Interviewer: The target is a DUF6318 domain-containing protein from Micrococcaceae, possibly just one domain of it.

Target sequence: MLPDVAKTETKEGLEAFAKYWFDLLNSAYQTGDVSGLQSVTDRNCEYCSKLTASLTTNYQGGRWLAGGKITTPAITTSFERSSDGNFQVILQVLQSPISYYETGGKEFRAASNGSNTGNVLLANYVDGAWRVNDLHPIR

Starting antibody Fv: VH: EVQLQESGAELVRPGTSVKMSCKAAGYNLADYLMGWVKQRPGHGLEWIGDIVSGIGYINYNEKFKGKATLTADTSSSTAYMQLSSLTSEDSALYYCARVDTATSYAAEYWGQGTLVTVSA VL: DIVMTQSPASLSASVGETVTITCRASENIKKYVTWYQQKQGKSPQLLVYNANKLYEGVPSRFSGSGSGTQFSLKINSLQPEDFGSYYCQHTLSSPFTFGTGTKLEIK

Modelled complex:
């Protein structure tokens, strides 16, 4: 559920929204349901679309994922609006290892390792709500 | 206004270590990347690595892993670089620079440089 | 590592001339090229990012162009303060390598 502070155009609101977005991504990894994540994500976010397409594929045909839990233990933003209306958020993103199963509990591909990555999220505040416009790992 | 003030020149012996500082003013150090760049005559500019202290992110050029150690102290608004096991190849001018992901990792603000001279 | 090759290595020109400095990447780096100017004894200064975006406060006589593997920095109507060294850098992926530099000297 979106925290009340995340509905505000403030530094704290943006940080809470960024955390919420990754909570939705985690939920998508746990369930295969990407609809919540997509409802707050711009369709032109290429990296976001790759994530959701991959998740949809991995949940087709009686397949599911185990693990892959996402947390965001550190989040920071300067809260400076760019000329195109975006705010930049930098996050530490942890993801546990993922196992890939099909019907009957058989692994259908090699498990992935966990990760600890830096990520840049771009969001804007339009009509009283935050949306994610772009996401990428820190290069 | 954003300003980066680096520590003074160092004359050091081979095999020792040196730690230089970069004090950031006019912005919150935790919110941006701080990059470090080496400049030697005849070798141009080399990116050493960068740090985002607000999330504990550090990225090194593989060439400098084991040579350079990047740290930061957000409370004093200061980033640090330590160079270890110094050789004559480490004699150079070292810059800190604030790097912004919004400009595709362009370095918008630079310190004045710290000159390191390694001499026997 | 992605290698950035600048040409020419040095260039002599007169005030008022137009010059072009080129940078070639060893692989496709999209638009992730940054140009810096460094005057003698000074820190580098940002001129252009994302191949063609002029940084705020940089004179409009500077312009960048290119994509993929070929990039250029153009300086129209050179001024006395434009003489110095110029570096390109890619930021597609680590390590963020610089070009070898171009020294621009007064004729």
């Amino acid at each position: 559920m979106l925290p009340d502070v995340a509905k505000t155009e403030t530094k704290e609101g943006l940080e809470a929204f960024a955390k919420y977005w990754f909570d939705l991504l985690n939920s998508a990894y746990q369930t295969g349901d990407v609809s919540g994540l997509q409802s707050v994500t711009d369709r032109n976010c290429e990296y976001c679309s790759k994530l959701t397409a991959s998740l949809t594929t991995n949940y087709q045909g009686g397949r599911w994922l185990a693990g892959g839990k996402i947390t965001t233990p550190a989040i920071t933003t300067s809260f400076e609006r760019s000329s195109d209306g975006n705010f930049q958020v930098i996050l530490q993103v942890l993801q546990s290892p993922i196992s890939y199963y099909e019907t009957g509990g058989k692994e259908f591909r090699a498990a992935s390792n966990g990760s600890n990555t830096g990520n840049v999220l771009l969001a804007n505040y339009v009509d009283g709500a935050w949306r994610v416009n772009d996401l990428h790992p820190i290069r | 206004e954003v300003q980066l003030q680096e520590s003074g020149a160092e004359l050091v012996r081979p095999g020792t270590s040196v730690k230089m500082s970069c004090k950031a003013a006019g912005y919150n150090l935790a919110d941006y990347l701080m990059g470090w760049v080496k400049q030697r005559p005849g070798h141009g500019l080399e990116w050493i690595g960068d740090i985002v202290s607000g999330i504990g992110y550090i990225n090194y050029n593989e060439k400098f892993k084991g040579k350079a150690t990047l740290t930061a102290d957000t409370s004093s608004s200061t980033a640090y670089m330590q160079l270890s096991s110094l050789t004559s190849e480490d004699s150079a001018l070292y810059y800190c620079a604030r790097v912004d992901t919004a400009t595709s990792y362009a370095a918008e603000y630079w310190g004045q440089g710290t000159l390191v001279t390694v001499s026997a | 590592d992605i290698v950035m090759t600048q040409s020419p290595a040095s260039l002599s020109a007169s005030v008022g001339e137009t010059v072009t400095i080129t940078c070639r990447a060893s692989e496709n780096i999209k638009k992730y090229v940054t140009w810096y100017q460094q005057k003698q004894g000074k820190s580098p200064q940002l001129l252009v990012y994302n191949a063609n975006k002029l940084y705020e406060g940089v004179p409009s006589r500077f312009s960048g162009s290119g994509s993929g593997t070929q990039f250029s920095l153009k300086i129209n109507s050179l001024q006395p303060e434009d003489f110095g060294s110029y570096y390109c850098q890619h930021t597609l992926s680590s390590p963020f390598t610089f070009g070898t530099g171009t020294k621009l000297e007064i004729k």

Designer: All structures and outcomes here are model predictions, untested by experiment.

Interviewer: Does predicted binding rise after VL S94A, numbering each chain sequentially?

Designer: No, it stays flat. VL Ser94, in CDR-L3, only grazes the target's Arg139, and alanine makes no lasting contact. The hydroxyl seems to contribute little here, and we keep the starting design.

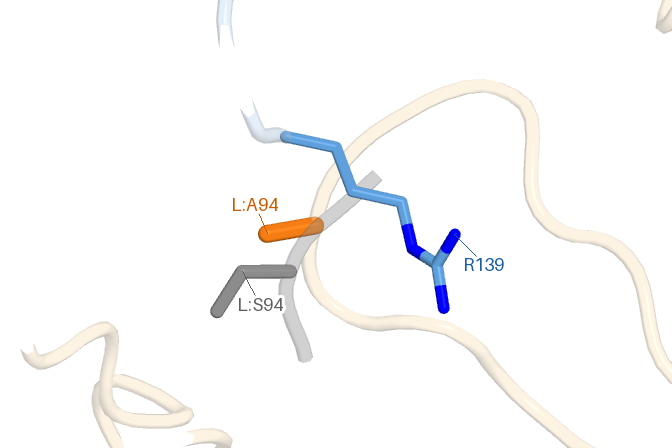
VL S94A beside Arg139, with the old side chain gray, the new one orange and target residues blue. Throughout, dashed lines are the polar contacts of just the one model drawn; the discussion ignores those that don't recur across predictions.

Interviewer: What's the verdict on VH I55T + VL F96L?

Designer: Unfavourable, with weaker predicted binding. VH Ile55, in CDR-H2, rests against the target's strand residues Ala74, Ile90, Leu91 and Gln92, and the smaller, more polar threonine loses Gln92. In CDR-L3, swapping the VL Phe96 ring for leucine nearly ends its contact with target Arg139, which VL Tyr32 also releases. Either mutation could be responsible.

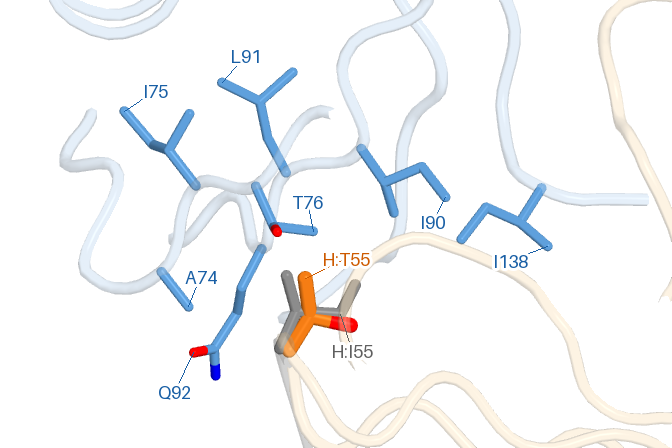
VH I55T with target residues including Ala74, Ile90, Leu91 and Gln92.

Interviewer: How would you tag VH I55D: better, worse or tie?

Designer: Much worse in the prediction. The Ile55 contacts give way to a complex that can't be placed reliably. The likely problem is burying a charge against a largely nonpolar patch.

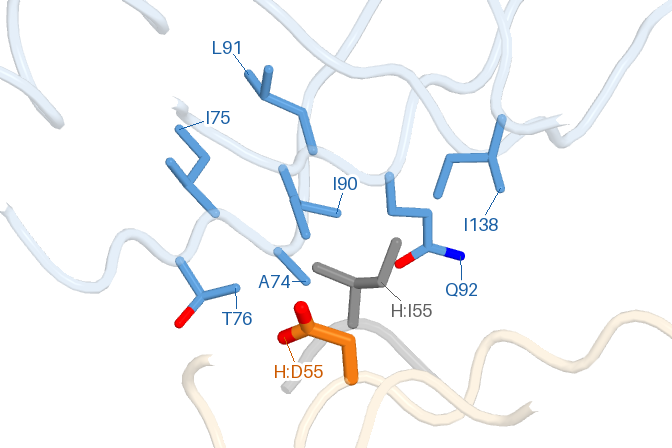
VH I55D laid onto the earlier pose, near target Ala74, Ile90, Leu91 and Gln92.

Interviewer: Is binding expected to rise with VL T91W?

Designer: Yes, sharply, and this becomes the best design so far. Threonine and tryptophan both just brush target Arg139 from CDR-L3, so direct contact doesn't explain it. In CDR-H3, however, VH Tyr105 and the VH Thr101 backbone gain hydrogen bonds to target His136, while some other contacts lapse. The bulky ring may reposition that neighbouring loop.

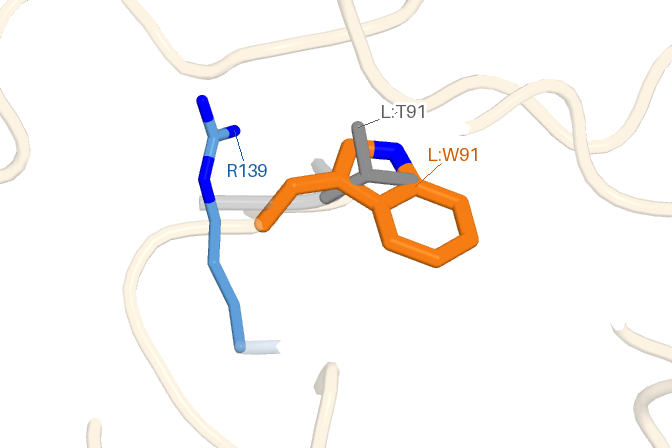
VL T91W beside target Arg139.

Interviewer: Your verdict on VH G54H?

Designer: Strongly unfavourable for predicted binding. Gly54, in CDR-H2, skims target Ala74 and Thr76. Histidine leans on Thr76, but VH Thr101 loses its bond to target His136 and VL Phe96 leaves Arg139. Perhaps the loop needs glycine's small size or backbone freedom.

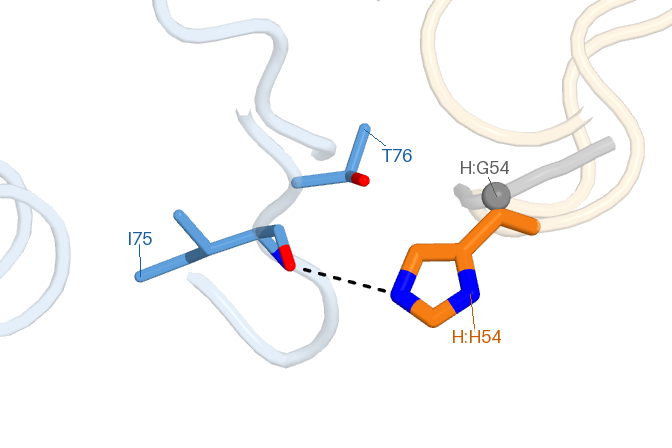
VH G54H near target Ile75 and Thr76.

Interviewer: Better, worse or tie for VH T103D?

Designer: A predicted tie. Neither threonine nor aspartate at this CDR-H3 position holds on to the target, so the added charge has no evident partner. We keep threonine.

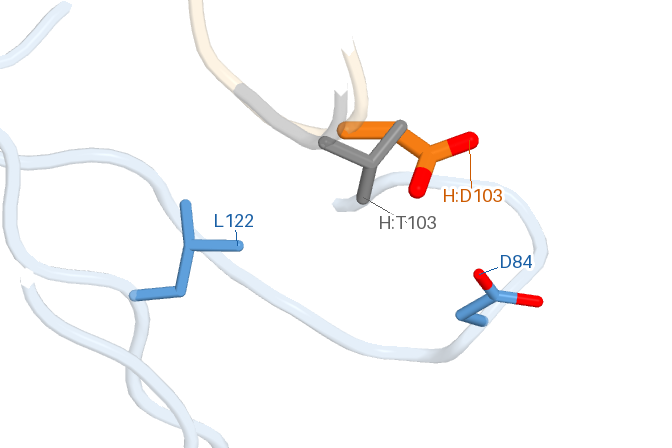
VH T103D with target Asp84 and Leu122.

Interviewer: Does VH Y105F raise computed binding?

Designer: No, it falls steeply. Tyr105 lies against target His136 and Arg139, hydrogen-bonding to the histidine and to the arginine's backbone. Phenylalanine lacks the hydroxyl and ends up against Ala74 and Ile90 in a different pose. Those bonds may help position this particular design.

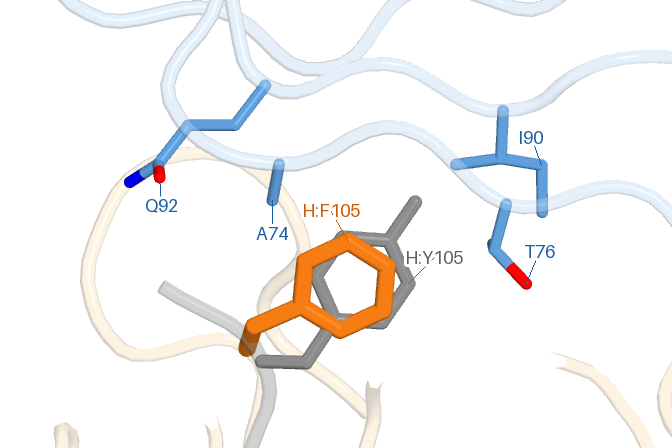
VH Y105F near target Ala74, Thr76, Ile90 and Gln92, with the old binder laid onto the new pose.

Interviewer: What do you make of VH A30P?

Designer: Neutral, with predicted binding about unchanged. Alanine and proline both make only glancing contact with target Thr76. CDR-H1 apparently tolerates the rigid ring without benefiting, so alanine stays.

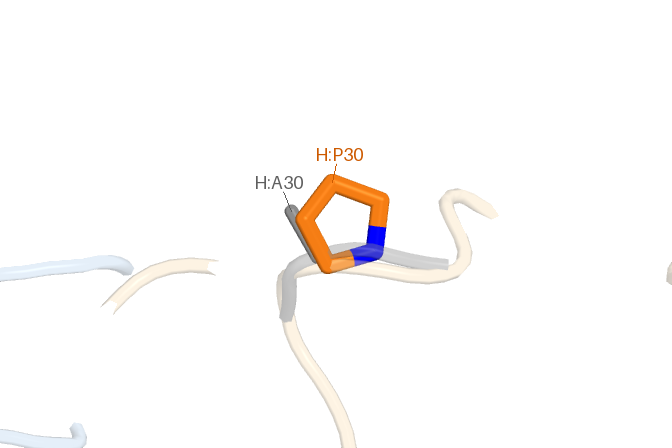
VH A30P, with no target residue close enough to be drawn.

Interviewer: Which tag does VH T101N get?

Designer: A tie, as modelled. Thr101 hydrogen-bonds to target Gln88 and, through its backbone, to His136. Asparagine instead bonds to Gln88 through its backbone and touches Val120. VL Trp91 gains a backbone bond to His136 while VH Tyr105 loses its bond there. The exchanges seem to cancel, and we keep threonine.

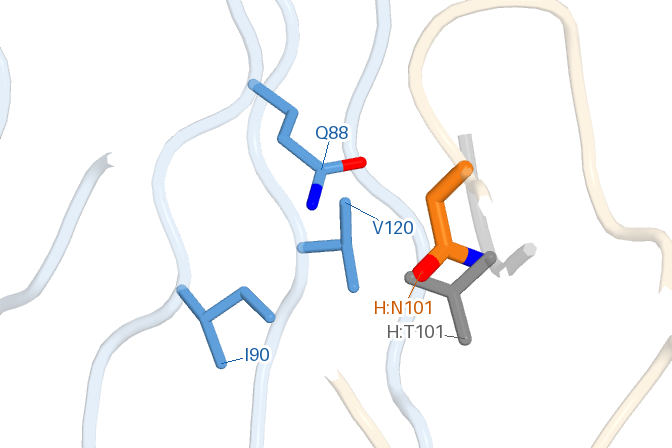
VH T101N with target Gln88, Ile90 and Val120.

Interviewer: Does predicted binding go up with VH Y32L?

Designer: No, it holds level. Tyr32, in CDR-H1, hydrogen-bonds to the target's loop residues Ser78 and Glu80. Leucine can only nestle against Ser78 and Gln88. New salt bridges, from VH Asp31 to target Lys11 and VH Arg98 to Glu80, may compensate. Tyrosine stays.

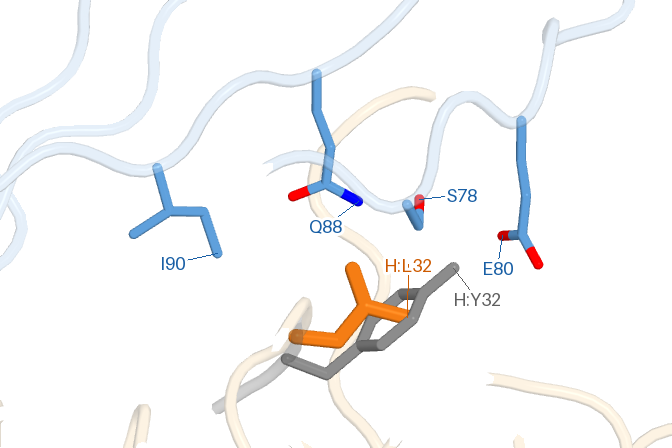
VH Y32L with target Ser78, Glu80, Gln88 and Ile90.

Interviewer: And the verdict on VH D31T + VL W91T?

Designer: Favourable: predicted binding improves, making this the best design so far. In CDR-H1, Thr31 keeps aspartate's contact with target Thr77 and Ser78, gives up its hydrogen bond to Thr76 and gains a backbone bond to Gln88. The VH Ala30 backbone now bonds to Thr76. The restored VL Thr91 bonds through its backbone to Arg139, which tryptophan only brushed.

With that reversal, D31T is the sole difference from the starting design, so it accounts for the gain over the start. A neutral side chain may let CDR-H1 settle better.

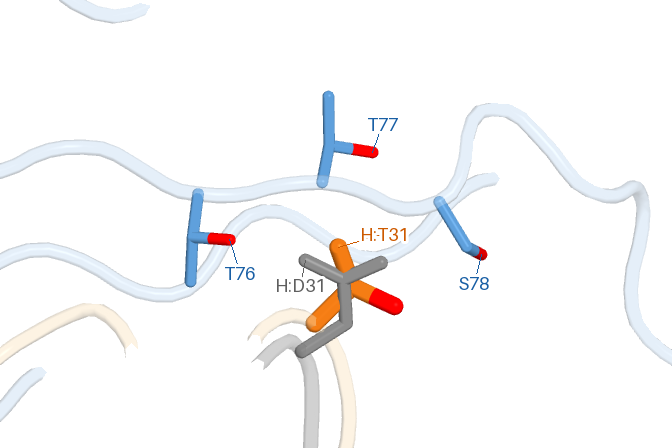
VH D31T against target Thr76, Thr77 and Ser78.

Interviewer: How do you rate VH Y27K?

Designer: Far worse, by prediction. Tyr27 hardly reaches target Glu80, whereas lysine forms a salt bridge with it. But the backbone bonds from VH Ala30 to Thr76 and VH Thr31 to Gln88 disappear. The aromatic ring may support CDR-H1's shape, which an exposed charge pair wouldn't replace.

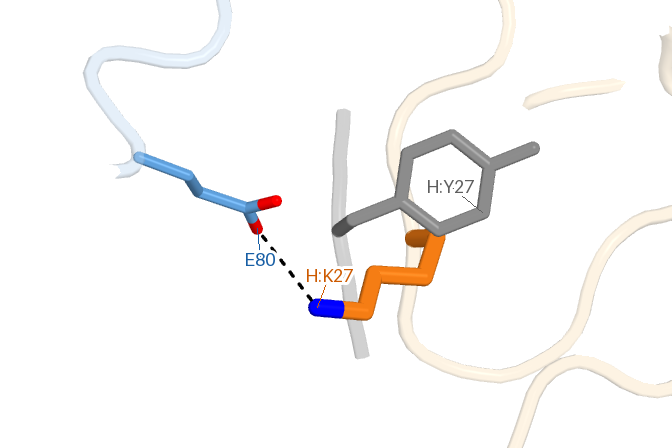
VH Y27K beside target Glu80.

Interviewer: Does modelled binding increase after VH A30L + VH I55E?

Designer: No, it drops heavily. Ala30 bonded to target Thr76 and Ile55 covered the patch around Ile90, but the mutant has no dependable placement. Glutamate echoes the trouble with aspartate at VH position 55, though the leucine may contribute too.

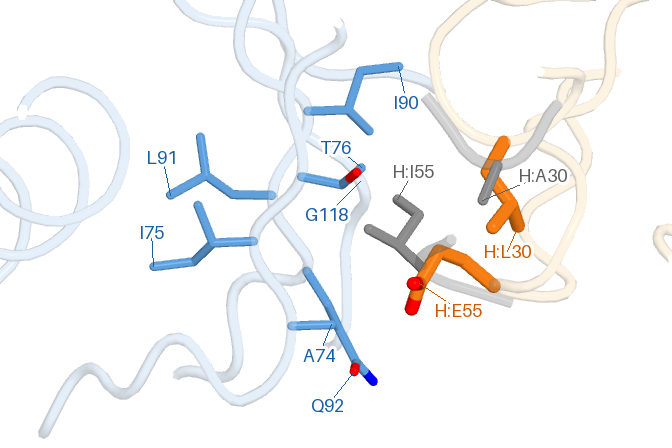
VH A30L + VH I55E, with target residues including Ala74, Thr76, Ile90 and Gln92.

Interviewer: What's the call on VH Y32L in the current design?

Designer: Very unfavourable, with much weaker predicted binding. Leucine still touches target Ser78 but loses tyrosine's hydrogen bonds to Ser78 and Glu80 and its contact with Gln88. The backbone bonds of VH Ala30 and Thr31 go too. The earlier salt bridges don't appear, and Thr31 couldn't form the one to Lys11, which may explain the difference.

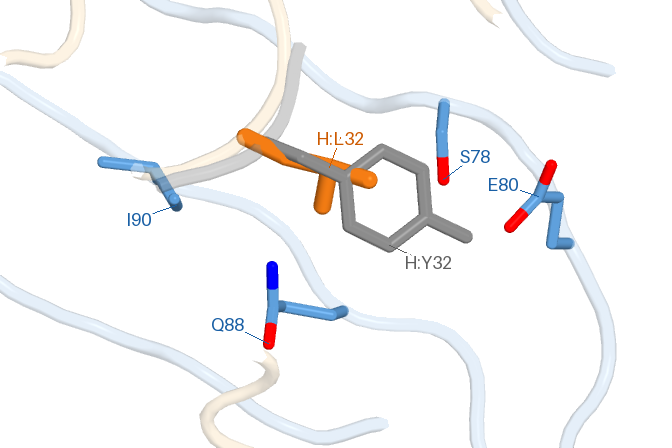
VH Y32L near target Ser78, Glu80, Gln88 and Ile90.

Interviewer: And VH Y105F on this background: better, worse or tie?

Designer: A tie in the prediction. Phenylalanine loses tyrosine's hydrogen bonds, and VL lets go of target Arg139. However, the ring stays against His136 and Ile138 and reaches Val120, while VH Leu33 and Ile55 add packing. The hydroxyl's value seems to depend on the rest of the binder. We keep tyrosine.

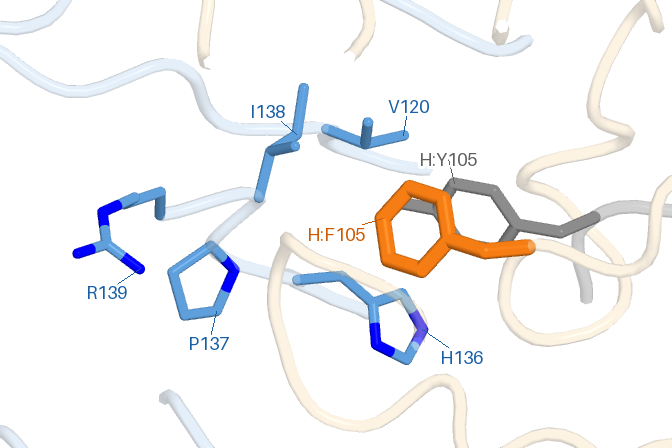
VH Y105F among target Val120, His136, Pro137, Ile138 and Arg139.

Interviewer: Is binding predicted to climb with VH T31V?

Designer: No, it falls a long way. Valine keeps contact with target Thr77 and Ser78 and adds Thr76, but loses the backbone bond to Gln88. VH Ala30 also loses its bond to Thr76, and VH Tyr32 leaves Ser78. Since valine essentially swaps a hydroxyl for a methyl, threonine's polarity probably helps seat the loop.

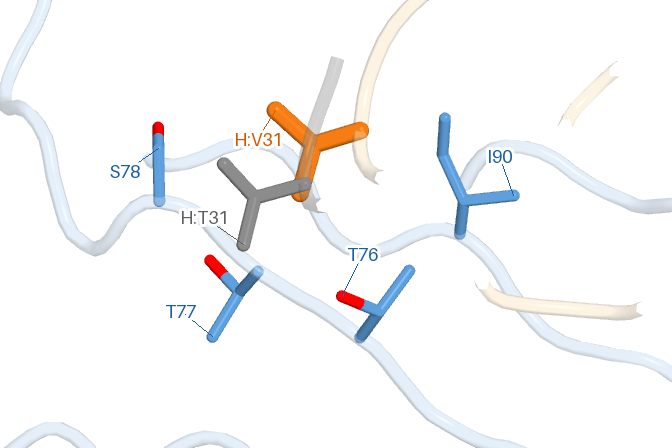
VH T31V with target Thr76, Thr77, Ser78 and Ile90.

Interviewer: What's the verdict on VH T103D in this setting?

Designer: Favourable: computed binding improves, and we keep it. Threonine made no stable contact, whereas Asp103 hydrogen-bonds through its backbone to target Arg139. VH Ile55 spreads onto Ile75 and Thr76, and the VH Thr101 backbone switches from Gln88 to His136, although VH Thr31 loses its Gln88 bond. No salt bridge appears, so given the earlier tie, I suspect a loop adjustment that depends on the background.

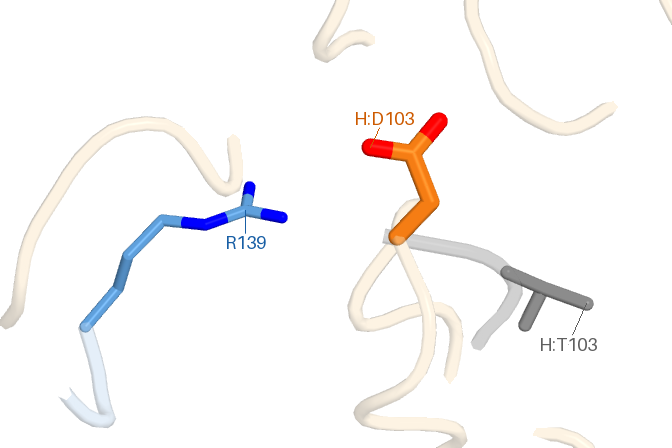
VH T103D beside target Arg139, with the old binder laid onto the new pose.

Interviewer: Which candidate comes out best overall?

Designer: That one, carrying VH D31T + VH T103D. Its interface is modelled with confidence, and it is predicted to bind far better than the starting design.

Final sequence: VH: EVQLQESGAELVRPGTSVKMSCKAAGYNLATYLMGWVKQRPGHGLEWIGDIVSGIGYINYNEKFKGKATLTADTSSSTAYMQLSSLTSEDSALYYCARVDTADSYAAEYWGQGTLVTVSA VL: DIVMTQSPASLSASVGETVTITCRASENIKKYVTWYQQKQGKSPQLLVYNANKLYEGVPSRFSGSGSGTQFSLKINSLQPEDFGSYYCQHTLSSPFTFGTGTKLEIK

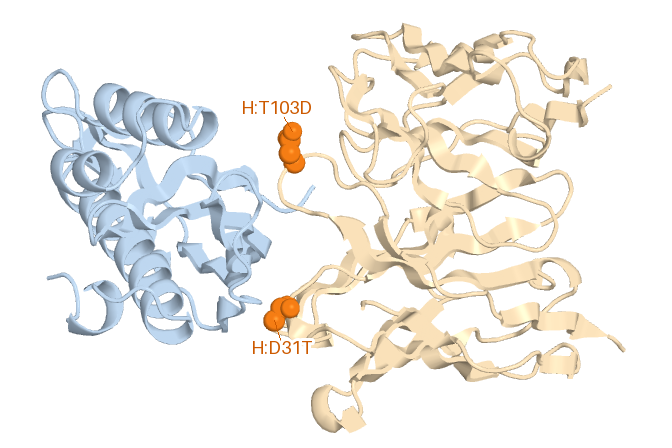
The final complex, with the target pale blue, the binder pale orange and side chains that differ from the start as orange spheres.

Interviewer: So what does this target want from a binder?

Designer: The predictions favour nonpolar cover over the target's strands around Ala74 and Ile90, supplied by VH Val52 and Ile55, with glycine at VH position 54. Along target Thr76 to Glu80, they favour a well-seated CDR-H1: aromatic Tyr27, the Ala30 backbone bond, small polar Thr31 and hydrogen-bonding Tyr32.

In CDR-H3, VH Thr101 and Ala102 bond to target Gln88. Target His136 to Arg139 is held by aromatic side chains, namely VH Tyr57 and Tyr105 and VL Tyr32 and Phe96, and by backbone bonds from VH Asp103 and VL Thr91 and Ser94. Tyrosine is the safer choice at VH positions 32 and 105, where replacements tie in one background and fare far worse in another.

The predictions argue against acids at VH position 55, histidine at 54, valine at 31 and lysine at 27, even when the new side chain gains a contact of its own.